# Side-chain requirements of a minibinder against a DUF3168 domain-containing protein

The starting design is a helical minibinder of 76 residues, which lays its second, third and fourth helices against the strands and adjoining loops of a DUF3168 domain-containing protein. All structures and effects on binding described here are computed rather than measured, and reflect how a structure prediction model judges the interface.

Target sequence: MIDDPYKFIRDILIKSPDVTKLVPASNIKNLVIPEELKTKPPYIRISVIGTPDVEFGDGEIHASGIHFQIDIWQQNGLMTTGNIIKRLLKANGINFVDSLEPHTERITDYVSLYRDARRYYYAYELDEKDIY

Starting binder sequence: MSERERIRAYVRRQAERILRRLEADEDVDDDINAVVKYVARLQDYRLIAYLMVFLAFGGERAKRALIRMLRRYLAQ

Co-folded model of the target and the binder:
Amino acid sequence: MIDDPYKFIRDILIKSPDVTKLVPASNIKNLVIPEELKTKPPYIRISVIGTPDVEFGDGEIHASGIHFQIDIWQQNGLMTTGNIIKRLLKANGINFVDSLEPHTERITDYVSLYRDARRYYYAYELDEKDIY
Amino acid sequence: MSERERIRAYVRRQAERILRRLEADEDVDDDINAVVKYVARLQDYRLIAYLMVFLAFGGERAKRALIRMLRRYLAQ
Repeated sequence: MIDDPYKFIRDILIKSPDVTKLVPASNIKNLVIPEELKTKPPYIRISVIGTPDVEFGDGEIHASGIHFQIDIWQQNGLMTTGNIIKRLLKANGINFVDSLEPHTERITDYVSLYRDARRYYYAYELDEKDIY
Repeated sequence: MSERERIRAYVRRQAERILRRLEADEDVDDDINAVVKYVARLQDYRLIAYLMVFLAFGGERAKRALIRMLRRYLAQ
């Protein structure tokens, strides 16, 4: 069983030089973007939506998952970073679910950023010791 | 008909198709990949979980679990 879903996803991202070259590891955050970072793109928010369990019949849980969203704020509307992350996650067994259309968000009176928001799902089998 | 009602109708049709094809021992990976974003837009997080587990692992136990979930979904 994955104890910290956020850390699990974050570790995949920060181990990729292709990702950290574009978004520094210090700019990848859990749930909340600090106020001082909001005007200093690019930055990423990882948001765990849920960790649903799946039973295979007899009332026992045999599989679990991590359903999460990755938001990228950036100065331009290029999909390069989002596509790199999508390919990286797929290579790690994490499936793409859906995306919002990229759009501009006003951060301050003078700063607007493009936001790329995509949702993913990682399904995994529980080891026998974790079956419940 | 509203957009949400169109999505709900589409998801129900795809659930029926997936169930039929699973019972006929047919490959449903493309069907699952096509429907999952619309299930997410309906916020049906339980149905997504069963679809994604089967898509990831396959196997008879995951298949039976998805069949049971789809039957329950369609009985509503």

Helix 3 supplies most of the packing. Its Y45 lies against target I49 and H67, A49 against P52, and Y50 and V53 against V54, while I48, M52 and F57 cover the target strand from Y121 to E125. On helix 2, K37 and R41 meet target D98. On helix 4, R61, A62 and A65 gather around F56 in a target loop.

## 1. A56F

A56F probably causes a large loss in predicted affinity. The alanine, on helix 3, only grazes target A123, whereas phenylalanine packs against both A123 and N95. The added contact brings no benefit, which suggests that the ring is too bulky for the helix to sit comfortably. The starting design remains the current lead.

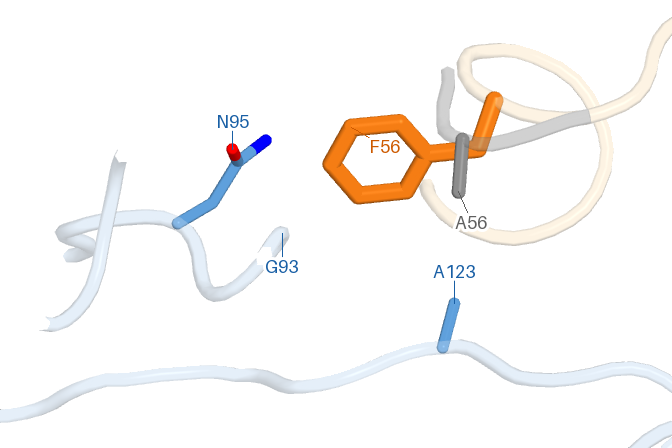
A56F is shown near target G93, N95 and A123, with the old side chain in gray, the new one in orange and target residues in blue. These views use one predicted model apiece and draw its polar contacts as dashes; a bond that most other predictions lack is treated as absent in the text.

## 2. K37Y

Carrying K37Y, the binder forms a weaker predicted interaction than the current lead does, and the substitution is dropped. Both side chains reach from helix 2 to rest on target D98. Tyrosine, however, lacks the positive charge that plausibly makes lysine a good neighbor for this aspartate.

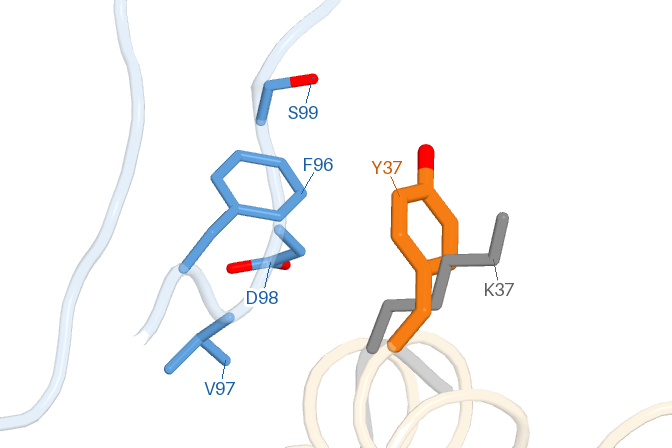
K37Y is shown beside target F96, V97, D98 and S99.

## 3. R41D

R41D is predicted to make the binder bind worse, so arginine stays. The substitution replaces a salt bridge from helix 2 to target D98 with two negative charges in close proximity. The new aspartate does pair with target R119, but this apparently fails to compensate.

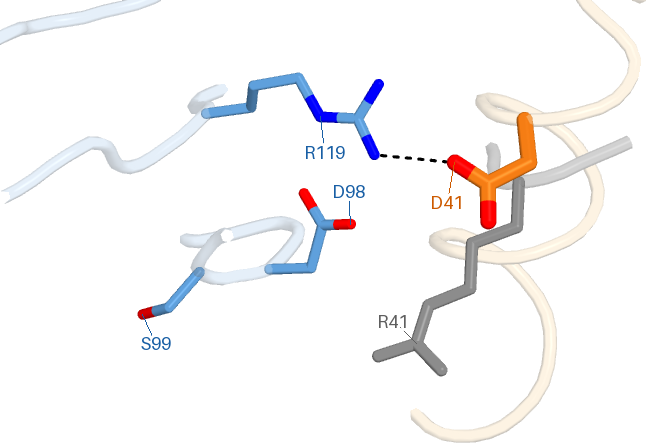
R41D is shown with target D98, S99 and R119.

## 4. V36G

Modeling suggests that the binder loses affinity upon V36G, which is set aside. Neither residue makes more than glancing contact with target V97, but binder I48 loses its packing against target Y121, as does M52 against N95. Glycine favors helices poorly and may loosen helix 2 and its support for helix 3.

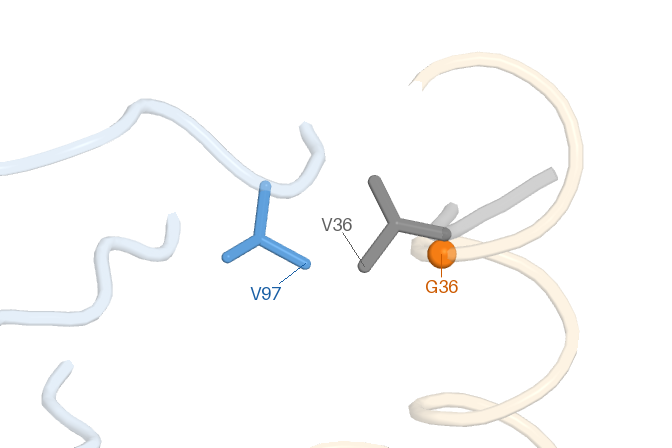
V36G is shown next to target V97.

## 5. A56I

Set against the current lead, the A56I variant is far inferior in predicted binding and is discarded. Like phenylalanine, isoleucine presses against target N95 and A123, where alanine makes hardly any contact. That both an aromatic and a branched aliphatic residue fare so badly points to size as the likely problem.

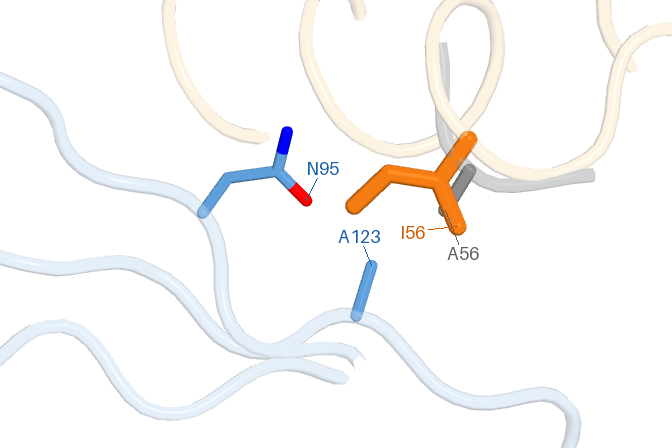
A56I is shown with target N95 and A123.

## 6. R41A

The model suggests that R41A hinders recognition of the target, and the current lead is unchanged. Alanine gives up the salt bridge to target D98, and binder K37 also loses its contact with that residue. Since no repulsive charge is introduced this time, the arginine itself appears to be valuable.

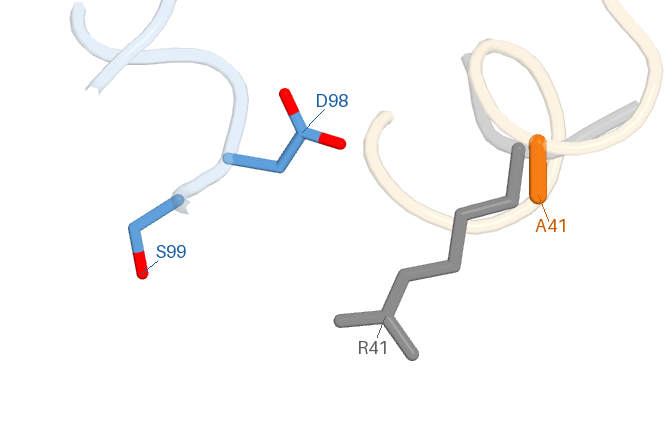
R41A is shown near target D98 and S99.

## 7. F57L

F57L probably brings a gain in predicted affinity, and the variant becomes the current lead. On helix 3, leucine keeps the packing against target Y124 and E125 but gives up that against A123. A smaller hydrophobic residue may fit this strand more easily. Binder R61 also gains a salt bridge to target D58, although this appears in several weaker variants too and is unlikely to explain the gain alone.

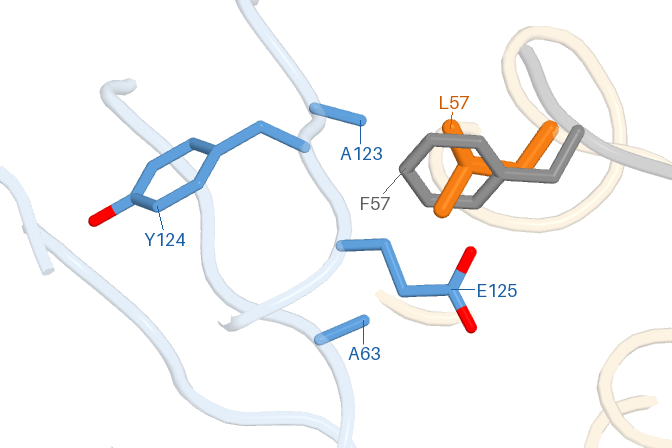
F57L is shown among target A63, A123, Y124 and E125.

## 8. A40D

With A40D, the modelled interaction is stronger than that of the current lead, and the substitution is carried forward alongside F57L. The alanine on helix 2 scarcely reaches target V97. Aspartate packs against it, hydrogen-bonds to H67 and forms a salt bridge with R119. These well-matched partners seem to outweigh the nearby negative charge of target D98.

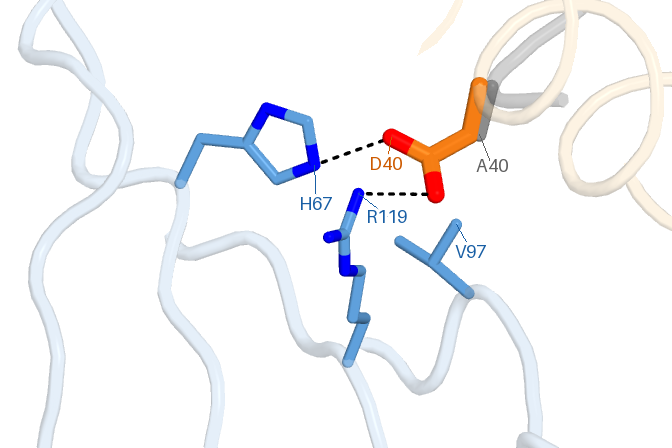
A40D is shown with target H67, V97 and R119.

## 9. A62T

A62T is predicted to leave binding essentially unchanged and is not adopted. Threonine on helix 4 rests against target F56 as alanine does. Binder V53 loses its own contact with that ring, at no evident cost.

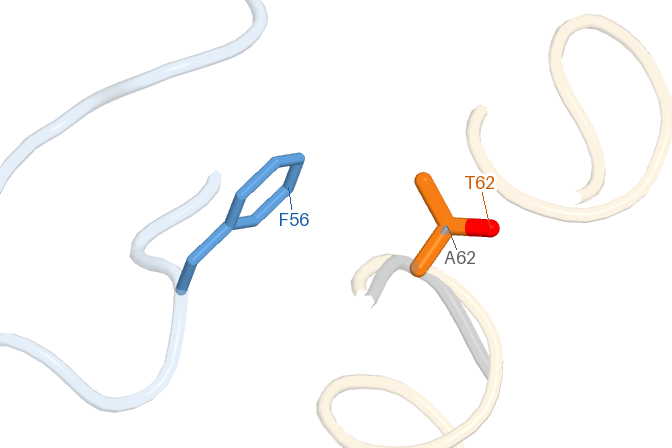
A62T is shown beside target F56.

## 10. A49Q

Modeling suggests a large loss of affinity upon A49Q, so alanine is retained. Glutamine keeps the contact with target P52, reaches V54 and hydrogen-bonds to the backbone of D53. Elsewhere on helix 3, however, Y45 leaves target I49, I48 leaves H67, and Y50 loses a hydrogen bond to the backbone of E55. The longer side chain probably makes room for itself by displacing the helix.

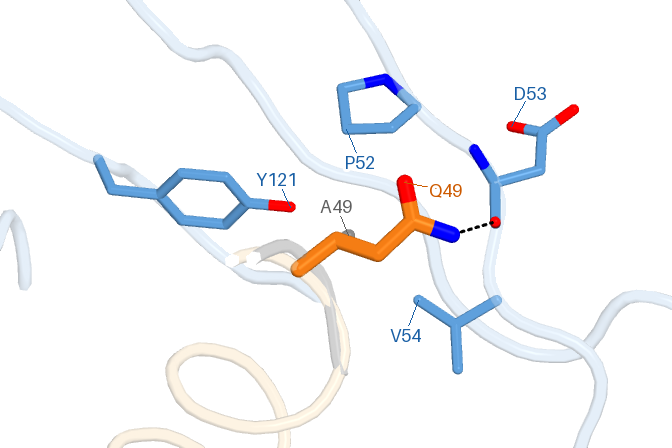
A49Q is shown with target P52, D53, V54 and Y121.

## 11. I48L

Compared with the current lead, the I48L variant shows superior predicted binding, and the substitution joins F57L and A40D. At this stage isoleucine packs only against target H67, whereas leucine spans H67 and Y121. Moving the branch point away from the backbone may improve the fit while also suiting the helix. Binder D40, moreover, no longer lies close to the like charge of target D98.

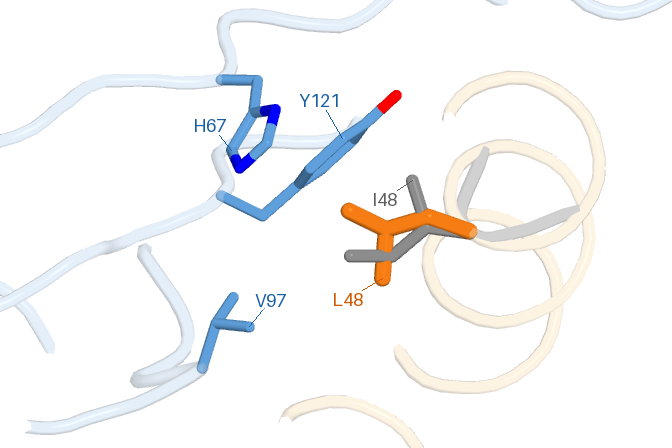
I48L is shown among target H67, V97 and Y121.

## 12. Y50L

The model indicates that Y50L impairs recognition, and tyrosine is kept. The tyrosine lies against target V54 and hydrogen-bonds to the backbone of E55, while leucine trades both interactions for contact with F56. Binder D40 also loses its hydrogen bond to target H67, and Y45 and L57 each lose some packing. Although other contacts form, the pattern suggests that tyrosine helps to position the wider interface.

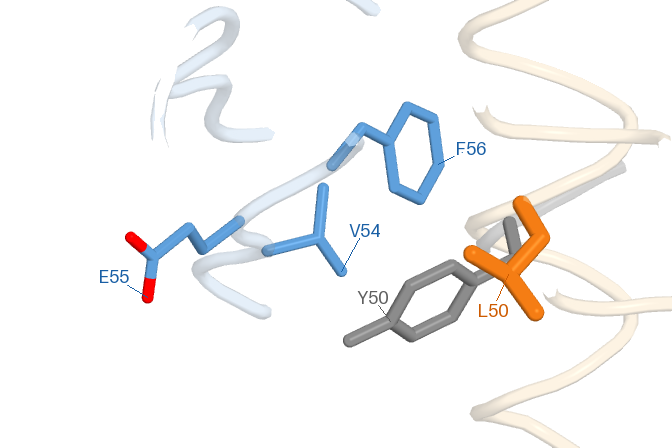
Y50L is shown with target V54, E55 and F56.

## 13. E3Q

E3Q probably makes no real difference to predicted affinity and is not carried forward. The position lies on helix 1, where neither glutamate nor glutamine makes lasting contact with the target.

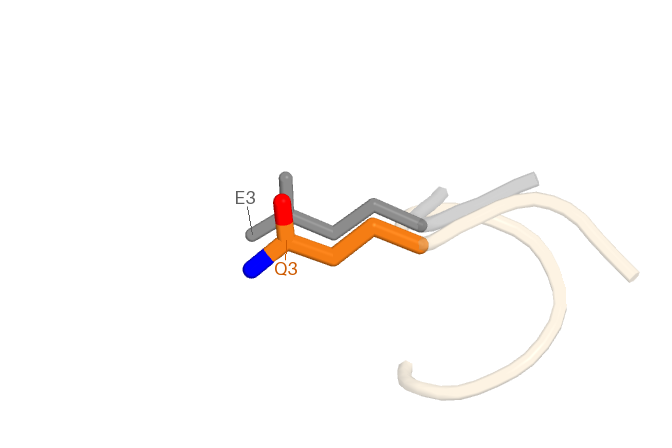
E3Q is shown with no target residue close enough to be drawn.

## 14. D40A

Carrying D40A, the binder is expected to interact more weakly than the current lead, so aspartate stays. The reversion removes the hydrogen bond to target H67, the salt bridge to R119 and most of the contact with V97. This supports the reading of trial 8 and indicates that D40 still matters with L48 in place.

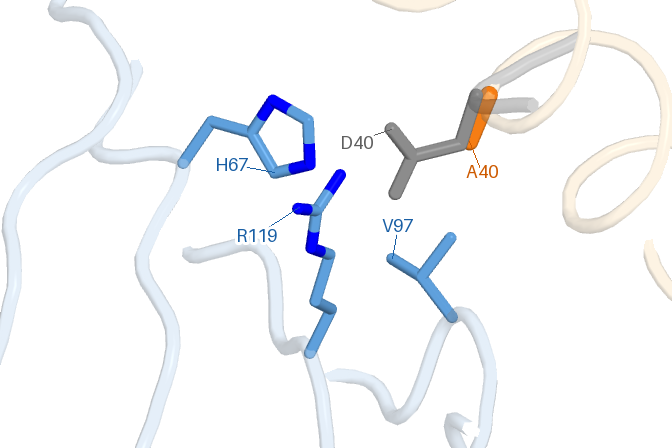
D40A is shown near target H67, V97 and R119.

## 15. R68L

With R68L, the binder is predicted to bind no differently, and the current lead stands. This helix 4 arginine hydrogen-bonds to the backbone of target G57 in the starting design, but by now only brushes E55, F56 and G57. Leucine makes no steady contact, and there seems to be little to lose.

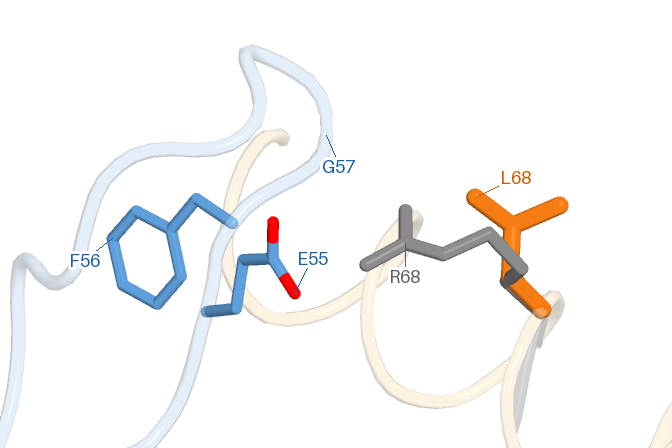
R68L is shown with target E55, F56 and G57.

## 16. N33E

Modeling suggests that the binder simply retains its affinity upon N33E, which is not adopted. Neither residue at this helix 2 position engages the target consistently, so the added charge presumably has little to act on.

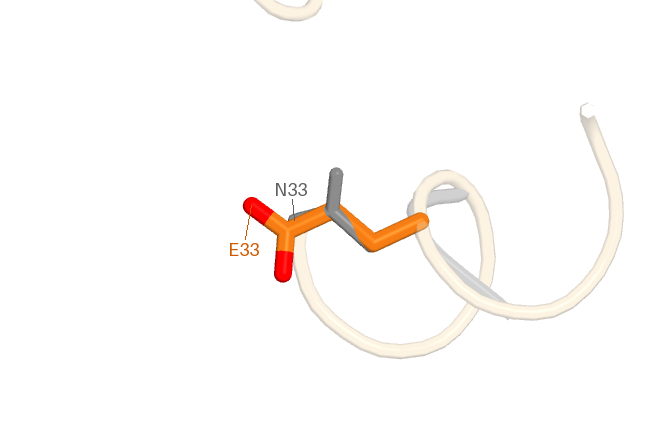
N33E is shown without target residues, none being near enough to draw.

## 17. A62V

Set against the current lead, the A62V variant is indistinguishable in predicted binding, and alanine remains. Valine preserves the contact with target F56, although binder R61 stops packing against target H62. Together with A62T, this suggests that the position accepts a small branched residue without profiting from it.

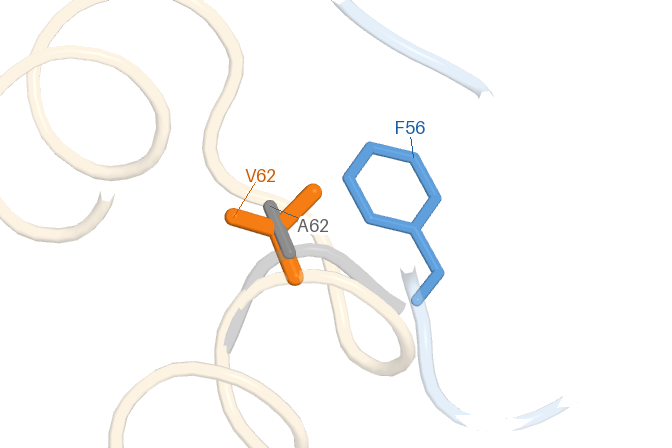
A62V is shown next to target F56.

## The final design and what the target favors

The best design combines A40D+I48L+F57L. It is predicted to bind far better than the starting design, and its interface is modelled with confidence.

Final binder sequence: MSERERIRAYVRRQAERILRRLEADEDVDDDINAVVKYVDRLQDYRLLAYLMVFLALGGERAKRALIRMLRRYLAQ

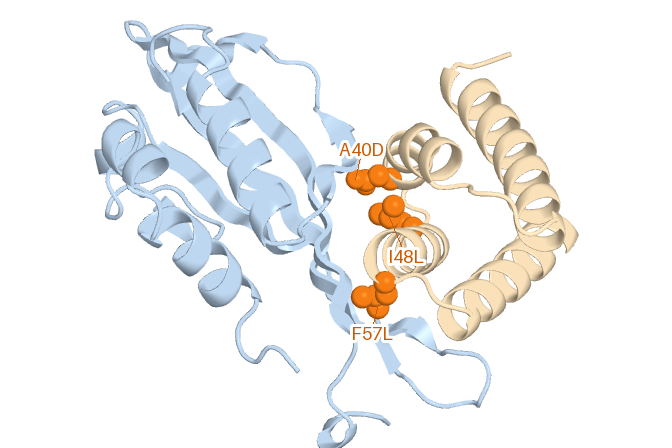
The final complex is shown with the target in pale blue, the binder in pale orange and the side chains that differ from the start as orange spheres.

The predictions favor a closely fitted, largely hydrophobic face on binder helix 3. It has leucine at 48 against target H67 and Y121, leucine at 57 against Y124 and E125, and tyrosine at 50 to combine packing with a hydrogen bond to the target backbone. Binder Y45, M52 and V53 complete this face, while R61 and A65 help to enclose target F56, although no trial tests these residues directly.

On helix 2, the predictions favor precisely placed charges: an aspartate at 40 for target H67 and R119, and positive residues at 37 and 41 for target D98. They disfavor removing these charges, reversing the one at 41, or placing glycine at 36. Binder positions 3, 33, 62 and 68 tolerate the substitutions tried. Above all, the predictions favor keeping alanine at 49 and 56, where larger side chains add local contacts yet cause the greatest computed losses in binding.